# Side-chain swaps in a minibinder for segregation and condensation protein B

The target is bacterial segregation and condensation protein B.

Target sequence: MSEDNLKSVMEALLFASDKPLTIEQARKVLDNLEASEIRRMLDELKNDYQQSNRGLRIVEVAGGFQMTTAPTFATFLKKLFKARHVERLSRPALETLAIIAYKQPVTKMEIESLRSVNVDGVISNLLDKNLVRIAGRKKAPGRPFVFGTTRQFLEYFGLKTLEELPKMEEFSNLAAEKEIEPIESVNISEVKDGDEKRSPAPFNRAGQEEEGRAG

Starting binder sequence: GLEQFQKMAYAEEVKDFALLLLMVQANEKASRKLRRLAMSALADVLAARDEKEFRKVKEKYEKYFQ

A model of the two together, with the target as the first chain:
């Protein structure tokens, strides 16, 4: 495969990747190329983008490479997203929205069962903000309304489809065993020796590796 | 206003963290305390106006969701 074709393959991999592409991931896709060769080609591709005055850049972050927008166009991106003013959501609204997003189609009573409180006001608020919708009626006695999310919800969270929502089974065991510090310290984390339980590897890649090199 | 999608090179990380927090809230196996913590974290993520504010929020909360 020519170097130009290999760079094009890497460009496609970077575009398709939702997380930084590691040298190992690229090596598994590309026919037993050495890690040093793949690194060289990624660095060359990064430099090509930096010199081309394109809207995109390639950055090395979190042990991998990622395609992102060029910083010099931030003002244009601000104008684009400014028209999508999304109101600030209260904690109760976020709690109910999460339940609807994952459990849809879901009735009010099913939501209240999970929240242990009345949700009329919160659902009305989410309907008004067009983050949820009445998706129909349940085929059950009483024919209660069922709720679901909207296209506005997808835009709010930067999702293309609901299938991009994280799957519950990937992370459910971690949370069930964890002891949490007192509620008044929610904004300030406190960790007690022997009380903290950890489950699978960190949700973020690279075990406590910081992601903040951009910007 | 909410400016979370004005973030550039770290925008995907903001999305990933926010979606994790949503998932924890909806997860019946998560403790009530962890679910409340997740929604407090999500509110702070959505309120963060730039990368520095986001990094402070993530550093504060991420150990509970690893």
């Amino acid at each position: 495969m020519s170097e130009d074709n290999l760079k094009s393959v890497m460009e496609a991999l970077l575009f398709a990747s939702d997380k930084p592409l590691t040298i190992e991931q690229a090596r598994k896709v590309l026919d037993n190329l050495e890690a040093s060769e793949i690194r060289r080609m990624l660095d060359e591709l990064k430099n090509d983008y930096q010199q081309s005055n394109r809207g995109l850049r390639i950055v090395e972050v979190a042990g991998g490479f990622q395609m992102t927008t060029a910083p010099t166009f931030a003002t244009f991106l601000k104008k684009l997203f400014k028209a999508r003013h999304v109101e600030r959501l209260s904690r109760p609204a976020l709690e109910t929205l999460a339940i609807i997003a994952y459990k849809q189609p879901v009735t009010k009573m099913e939501i209240e069962s999970l929240r242990s409180v009345n949700v009329d006001g919160v659902i009305s608020n989410l309907l008004d903000k067009n983050l949820v919708r009445i998706a129909g009626r349940k085929k059950a006695p009483g024919r209660p309304f069922v709720f679901g999310t909207t296209r506005q919800f997808l835009e709010y969270f930067g999702l293309k489809t609901l299938e991009e929502l994280p799957k519950m089974e990937e992370f459910s065991n971690l949370a069930a065993e964890k002891e949490i510090e007192p509620i008044e310290s929610v904004n300030i984390s406190e960790v007690k020796d022997g009380d903290e339980k950890r489950s699978p590897a960190p949700f973020n890649r690279a075990g406590q590796e910081e992601e903040g090199r951009a910007g | 206003g909410l400016e979370q999608f004005q973030k550039m090179a770290y925008a995907e990380e903001v999305k990933d963290f926010a979606l994790l927090l949503l998932m924890v809230q909806a997860n019946e196996k998560a403790s009530r305390k962890l679910r409340r913590l997740a929604m407090s974290a999500l509110a702070d993520v959505l309120a963060a106006r730039d990368e520095k504010e986001f990094r402070k929020v993530k550093e504060k909360y991420e150990k509970y969701f690893q």

Every structure and outcome here is a computed prediction, with no measured affinity behind it.

## p.Leu34Ile

The p.Leu34Ile variant of the binder is predicted to keep about the same affinity. Leu34, in the binder's second helix, only grazes target Ile180, and isoleucine is similarly tentative with target Phe171, Glu177 and Ile180. The pose shifts, bringing binder Asn27 against target Phe171 while binder Leu37 and Tyr61 leave target Val186. These changes may cancel out. The starting design remains the current lead.

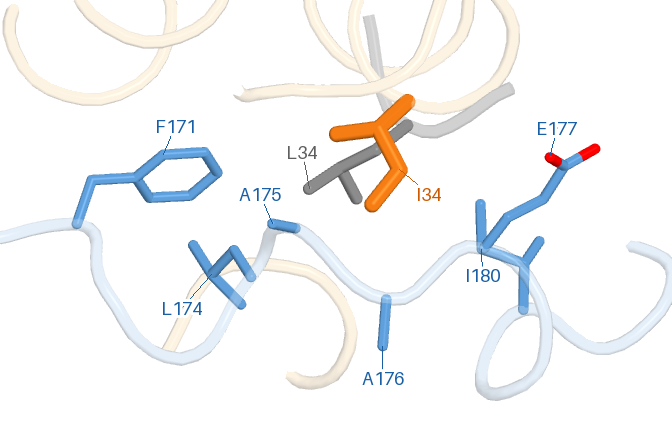
The p.Leu34Ile swap, with the old side chain in gray, the new one in orange and target residues, including Phe171, Glu177 and Ile180, in blue. Each close-up shows one of several predicted models, with close polar atoms joined by dashes; the text follows the consensus of the predictions, so the two can differ.

## p.Lys29Tyr

The flag on p.Lys29Tyr is a large predicted loss of affinity. Lys29 sits in a binder loop and brushes target Ala175 and Ala176. With tyrosine there, the binder cannot be placed reliably. A bulky ring may suit this loop less than a flexible, charged chain, though such faint contacts do not explain the size of the drop. Lysine stays.

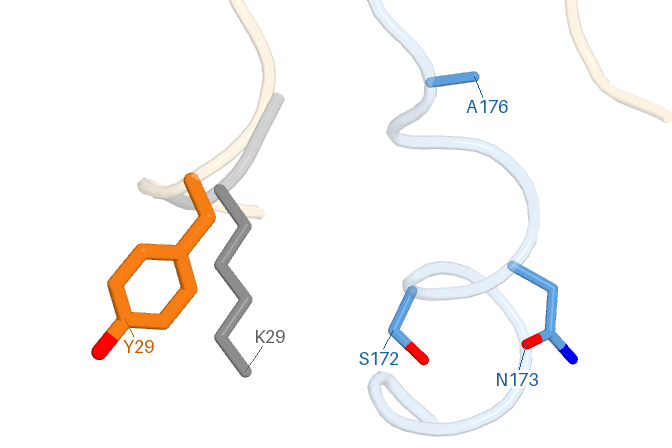
The p.Lys29Tyr swap beside target Ser172, Asn173 and Ala176.

## p.Ala26Tyr

With p.Ala26Tyr, the complex is expected to form far less readily. Ala26, on the binder's first helix, rests against target Tyr102, whereas the tyrosine candidate has no convincing bound arrangement. Alanine's side chain is just a methyl group, which lets a helix approach its partner closely, and there is probably no room for a ring. The lead keeps alanine.

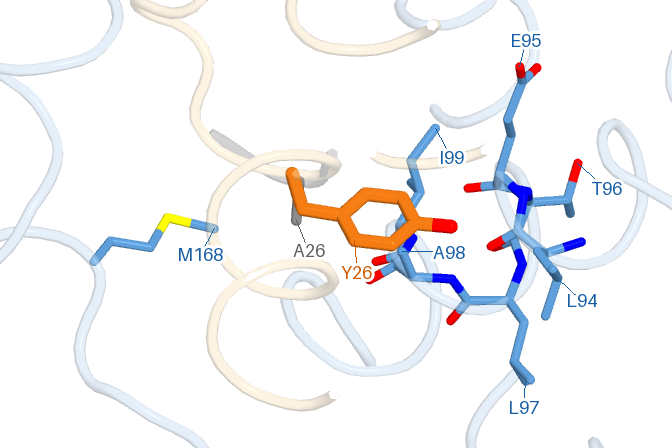
The p.Ala26Tyr variant laid onto the earlier pose, near target Glu95, Ala98, Ile99 and Met168.

## p.Lys7Gly

Honestly, the p.Lys7Gly mutant looks like a large improvement in the predictions. Lys7, in the binder's N-terminal loop, has no stable partner, and glycine only skims target Arg57, Val59 and Pro71. The bigger changes come elsewhere as the pose shifts. Binder Leu2 gains a backbone-to-backbone hydrogen bond with target Tyr156 and packs against target Phe157, while binder Gln6 meets target Val59. In exchange, binder Ala18 leaves target Phe157, and binder Leu37 and Tyr61 leave target Val186.

Glycine is tiny and allows unusual backbone angles, which may let the loop settle against the target. This candidate becomes the current lead.

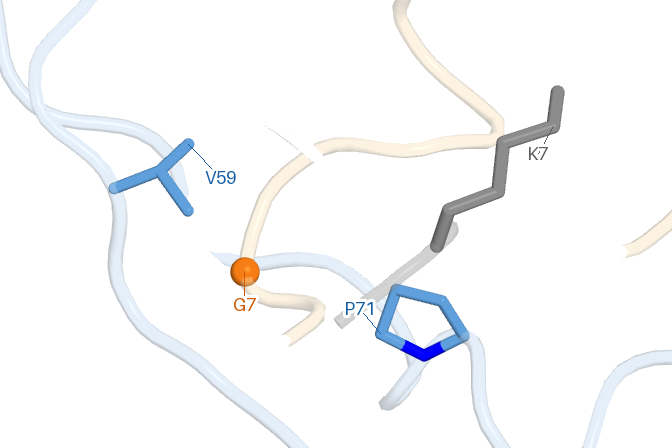
The p.Lys7Gly swap near target Val59 and Pro71, with the old binder laid onto the new pose.

## p.Leu34Pro

The p.Leu34Pro variant loses predicted affinity. Where the binder's leucine hardly reaches target Ile180, proline sits against target Ala176 in a shifted pose. Proline lacks the backbone NH that helical hydrogen bonds need, so strain in the second helix could outweigh that contact. This would also fit the tolerance for isoleucine here. The swap is dropped.

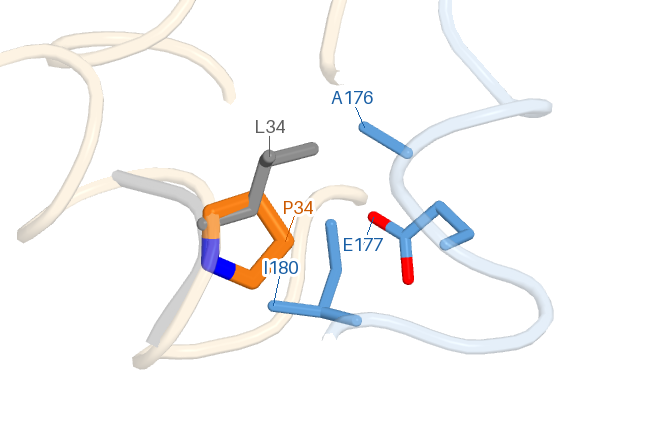
The p.Leu34Pro swap near target Ala176, Glu177 and Ile180, with the old binder laid onto the new pose.

## p.Lys33Glu

For p.Lys33Glu, the prediction flags a possible no-op for affinity. Lysine and glutamate both make only glancing contact with target Ile180 from the binder's second helix. Since reversing the charge does so little, this side chain probably has no important electrostatic role at the interface. The current lead is unchanged.

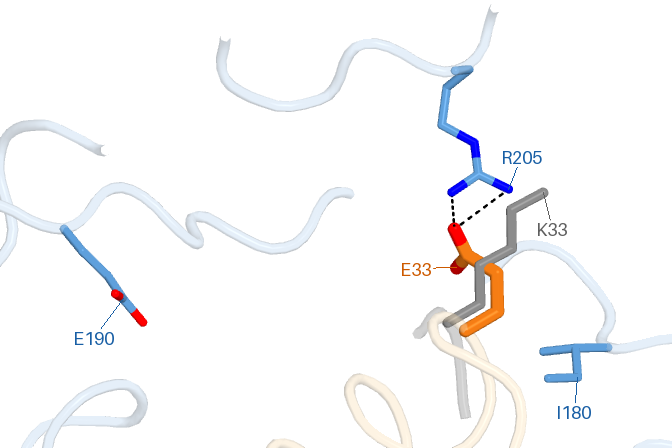
The p.Lys33Glu swap with target Ile180, Glu190 and Arg205.

## p.Leu19Arg

After p.Leu19Arg, the modelled complex forms far less readily. Leu19, on the binder's first helix, nestles among target Phe157, Leu159 and Pro166. The arginine candidate adopts a different pose, with the new side chain against target Pro166 and Phe171. Burying a charge in a hydrophobic patch is costly, which likely drives the rearrangement. Leucine is retained.

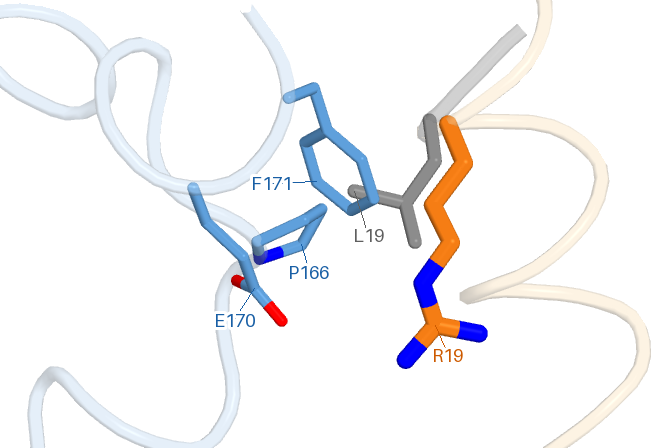
The p.Leu19Arg swap near target Pro166, Glu170 and Phe171, with the old binder laid onto the new pose.

## p.Met23Ile

Frankly, the p.Met23Ile mutant looks like a big step backward for predicted binding. Met23 reaches from the binder's first helix to target Tyr102, Met168 and Phe171. Isoleucine keeps those partners and adds target Pro166, but binder Leu19 loses target Phe157 and binder Leu22 loses target Phe153. Isoleucine branches next to the backbone, and that shape may keep its neighbors from seating properly. Methionine stays.

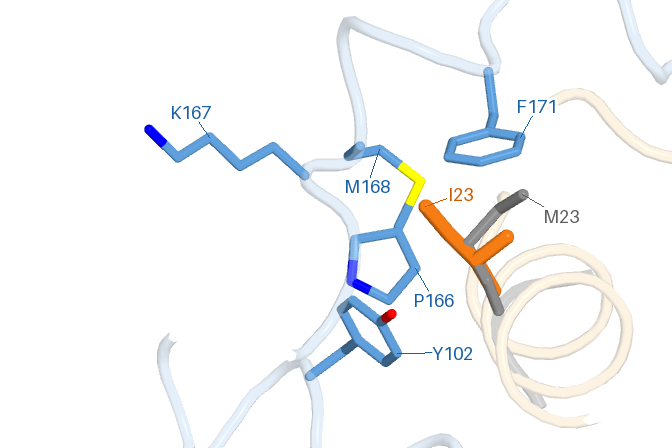
The p.Met23Ile swap among target Tyr102, Pro166, Met168 and Phe171.

## p.Gln4Asn

The p.Gln4Asn variant is computed to lose affinity. Gln4, in the binder's N-terminal loop, lightly touches target Pro71, while the shorter asparagine grazes target Val86. At the binder's other end, Gln66 gains a backbone hydrogen bond to target Asn173. These contacts offer no clear reason for the loss, and the swap is not kept.

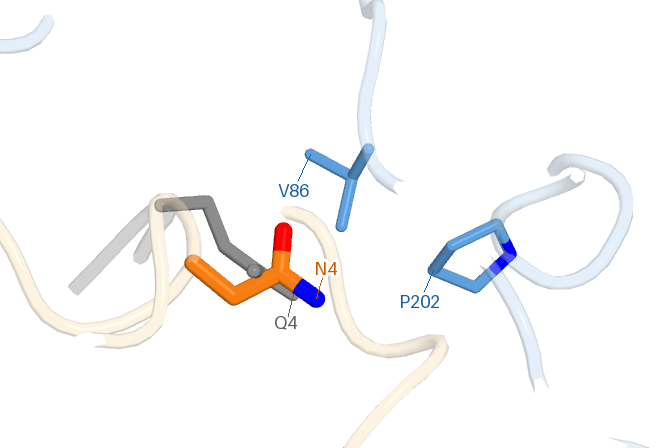
The p.Gln4Asn swap with target Val86 and Pro202, with the old binder laid onto the new pose.

## p.Leu46Met

The flag on p.Leu46Met is a predicted loss of affinity. Leu46, in the binder's second helix, lies against target Leu94 and Tyr156. In a shifted pose, methionine keeps Tyr156 and makes a backbone hydrogen bond to target Arg88, but gives up Leu94. Leucine's compact hydrophobic fit seems to be worth more than the added bond, and the lead retains it.

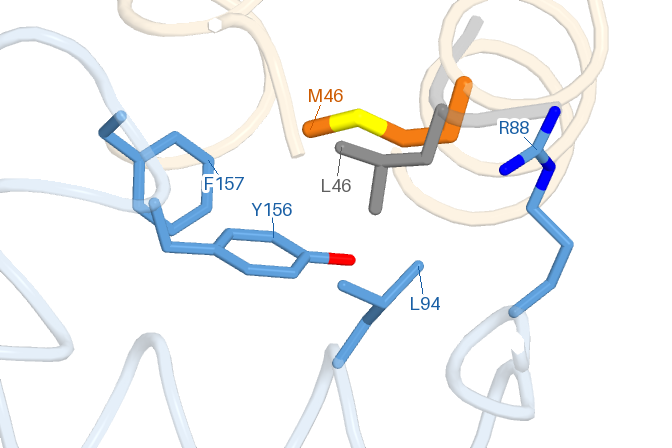
The p.Leu46Met swap among target Arg88, Leu94, Tyr156 and Phe157.

## p.Met8Val

With p.Met8Val, the complex is predicted to form about as readily. Met8, in the binder's N-terminal loop, covers target Pro71 and Thr72, while valine reaches only Pro71. A smaller hydrophobic side chain appears sufficient, suggesting that the threonine contact adds little. With no clear gain, the current lead keeps methionine.

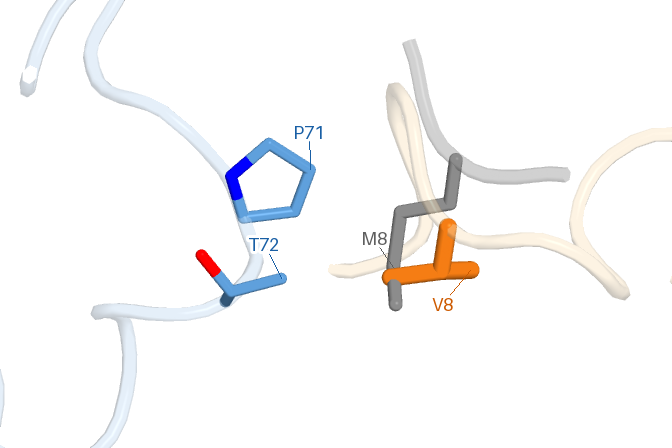
The p.Met8Val swap beside target Pro71 and Thr72.

## p.Gly1Pro

The p.Gly1Pro mutant honestly looks like a step backward in the modelling. Glycine at the binder's N-terminus just brushes target Tyr156. Proline presses against that ring, but the pose shifts and binder Gln6 comes away from target Val59. A stiffer tip may improve local packing at the expense of the rest of the loop. The swap is set aside.

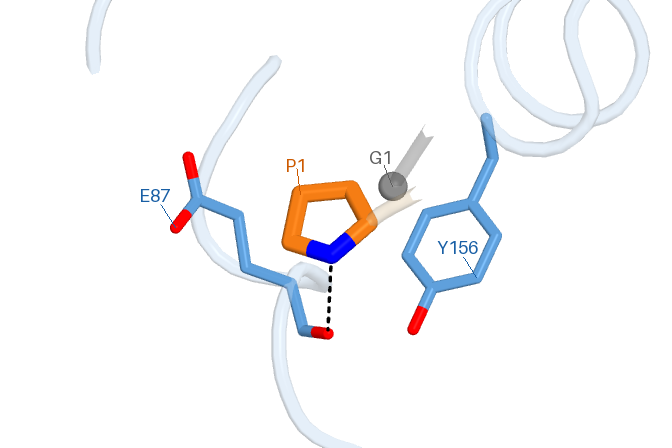
The p.Gly1Pro swap near target Glu87 and Tyr156.

## p.Met23Gln

The p.Met23Gln variant suffers a large drop in predicted affinity. The binder's methionine fits against target Tyr102, Met168 and Phe171, but glutamine finds no lasting contact and the binder takes a different pose. Glutamine has similar reach, yet its polar amide is presumably a poor match for this greasy surface. Together with the isoleucine result, this suggests that both shape and hydrophobicity matter here. The lead is unchanged.

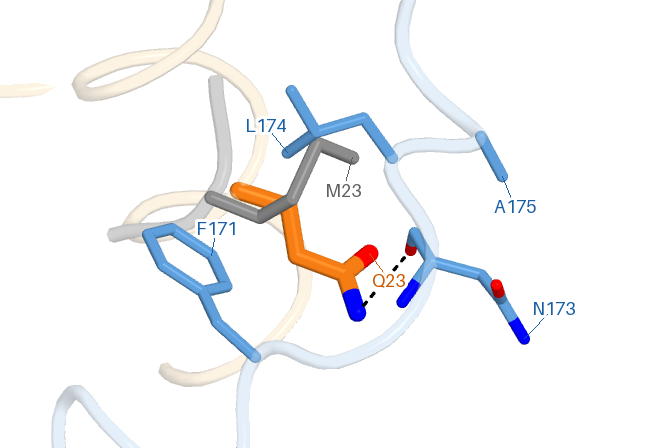
The p.Met23Gln swap near target Phe171, Asn173 and Leu174, with the old binder laid onto the new pose.

## p.Ala9Pro

For p.Ala9Pro, the prediction flags a possible affinity gain. Neither alanine nor proline holds on to the target from this spot in the binder's N-terminal loop, so contacts do not explain the result. Proline restricts the backbone and might favor a loop shape suited to binding. This candidate becomes the current lead, carrying Pro9 alongside Gly7.

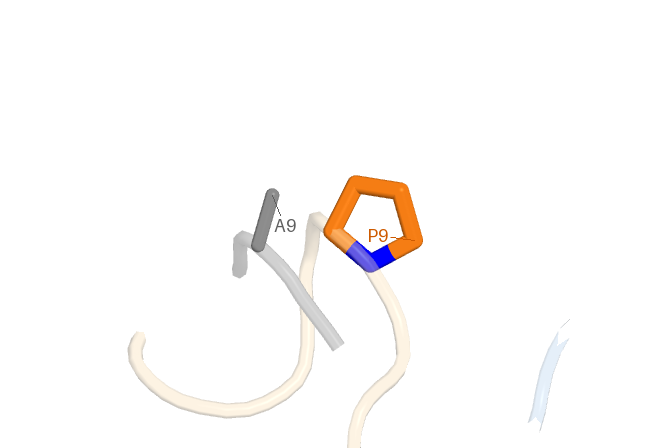
The p.Ala9Pro swap, with no target residue close enough to be drawn.

## p.Leu22Ala

After p.Leu22Ala, the complex is expected to form much less readily. Leu22, on the binder's first helix, fills the space by target Ala98, Phe153 and Phe157. The alanine candidate yields no trustworthy placement on the target. Trimming leucine to a methyl group probably removes a central hydrophobic anchor, and the swap is rejected.

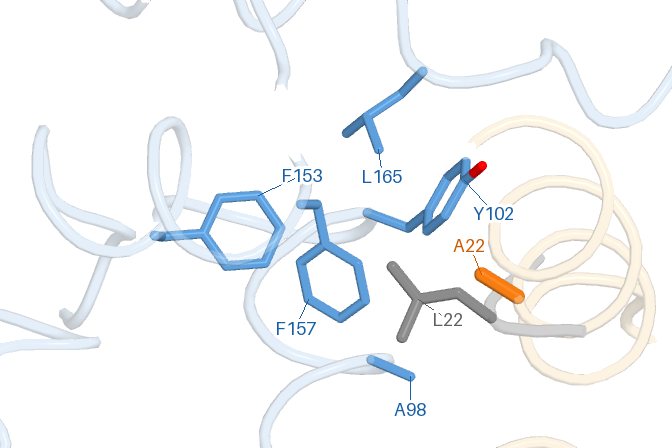
The p.Leu22Ala variant laid onto the earlier pose, among target Ala98, Tyr102, Phe153 and Phe157.

## p.Met39Ala

Honestly, the p.Met39Ala mutant looks like an improvement in predicted binding. Met39, in the binder's second helix, leans on target Arg91, Leu94 and Glu95, and alanine keeps Arg91 and Glu95. As the pose shifts, binder Gln25 gains a hydrogen bond to the backbone of target Glu95 and binder Ala26 meets target Ala98, while binder Arg49 loses a backbone hydrogen bond to target Lys78. Less bulk on the second helix may let the first sit more snugly. This candidate becomes the current lead.

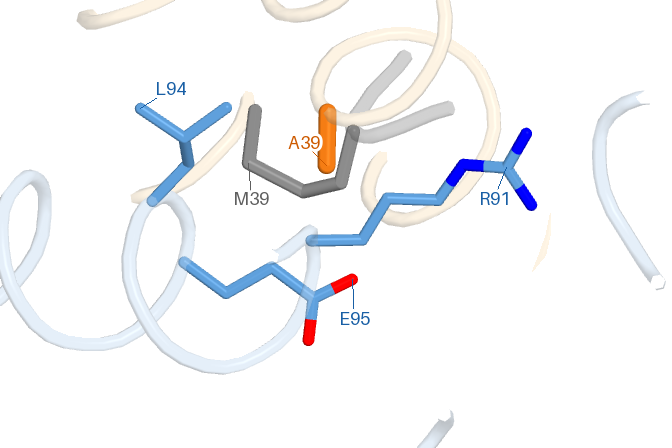
The p.Met39Ala swap beside target Arg91, Leu94 and Glu95.

## The design with p.Lys7Gly, p.Ala9Pro and p.Met39Ala

The best design overall combines these three swaps. It ranks far above the starting binder, and its interface is predicted with confidence.

Final binder sequence: GLEQFQGMPYAEEVKDFALLLLMVQANEKASRKLRRLAASALADVLAARDEKEFRKVKEKYEKYFQ

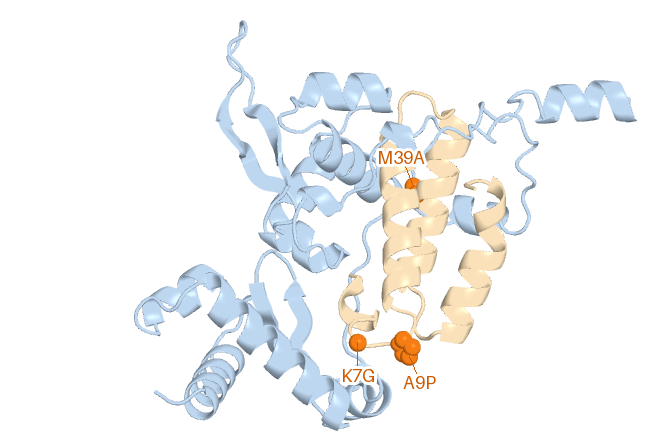
The whole final complex, with the target in pale blue, the binder in pale orange and the side chains that differ from the start as orange spheres.

## What this target wants from a binder

The predictions favor a well-fitted hydrophobic face on the binder's first helix. That means leucine at position 19 for target Phe157, Leu159 and Pro166, leucine at 22 for target Ala98, Tyr102, Phe153 and Phe157, and flexible methionine at 23 for target Tyr102, Met168 and Phe171. On the second helix, leucine is preferred to methionine at 46, against target Leu94 and Tyr156. Small side chains matter too, with alanine favored at binder positions 26 and 39.

Polar contacts surround this core in the model, although no swap tests them directly. Binder Lys15 and Glu28 form salt bridges with target Glu164 and Lys103, respectively, while binder Gln25 and Ser40 hydrogen-bond to the target's Glu95 backbone and Arg91. In the binder's N-terminal loop, Gly7 and Pro9 are favored, probably for the backbone shape they allow.

The predictions argue against charge at binder position 19, a trimmed side chain at 22, polarity or early branching at 23, tyrosine at 26 or 29, proline at 1 or 34, and asparagine at 4. They also caution against judging a swap by its own contacts, since a side chain can gain a partner while the interface as a whole fares worse.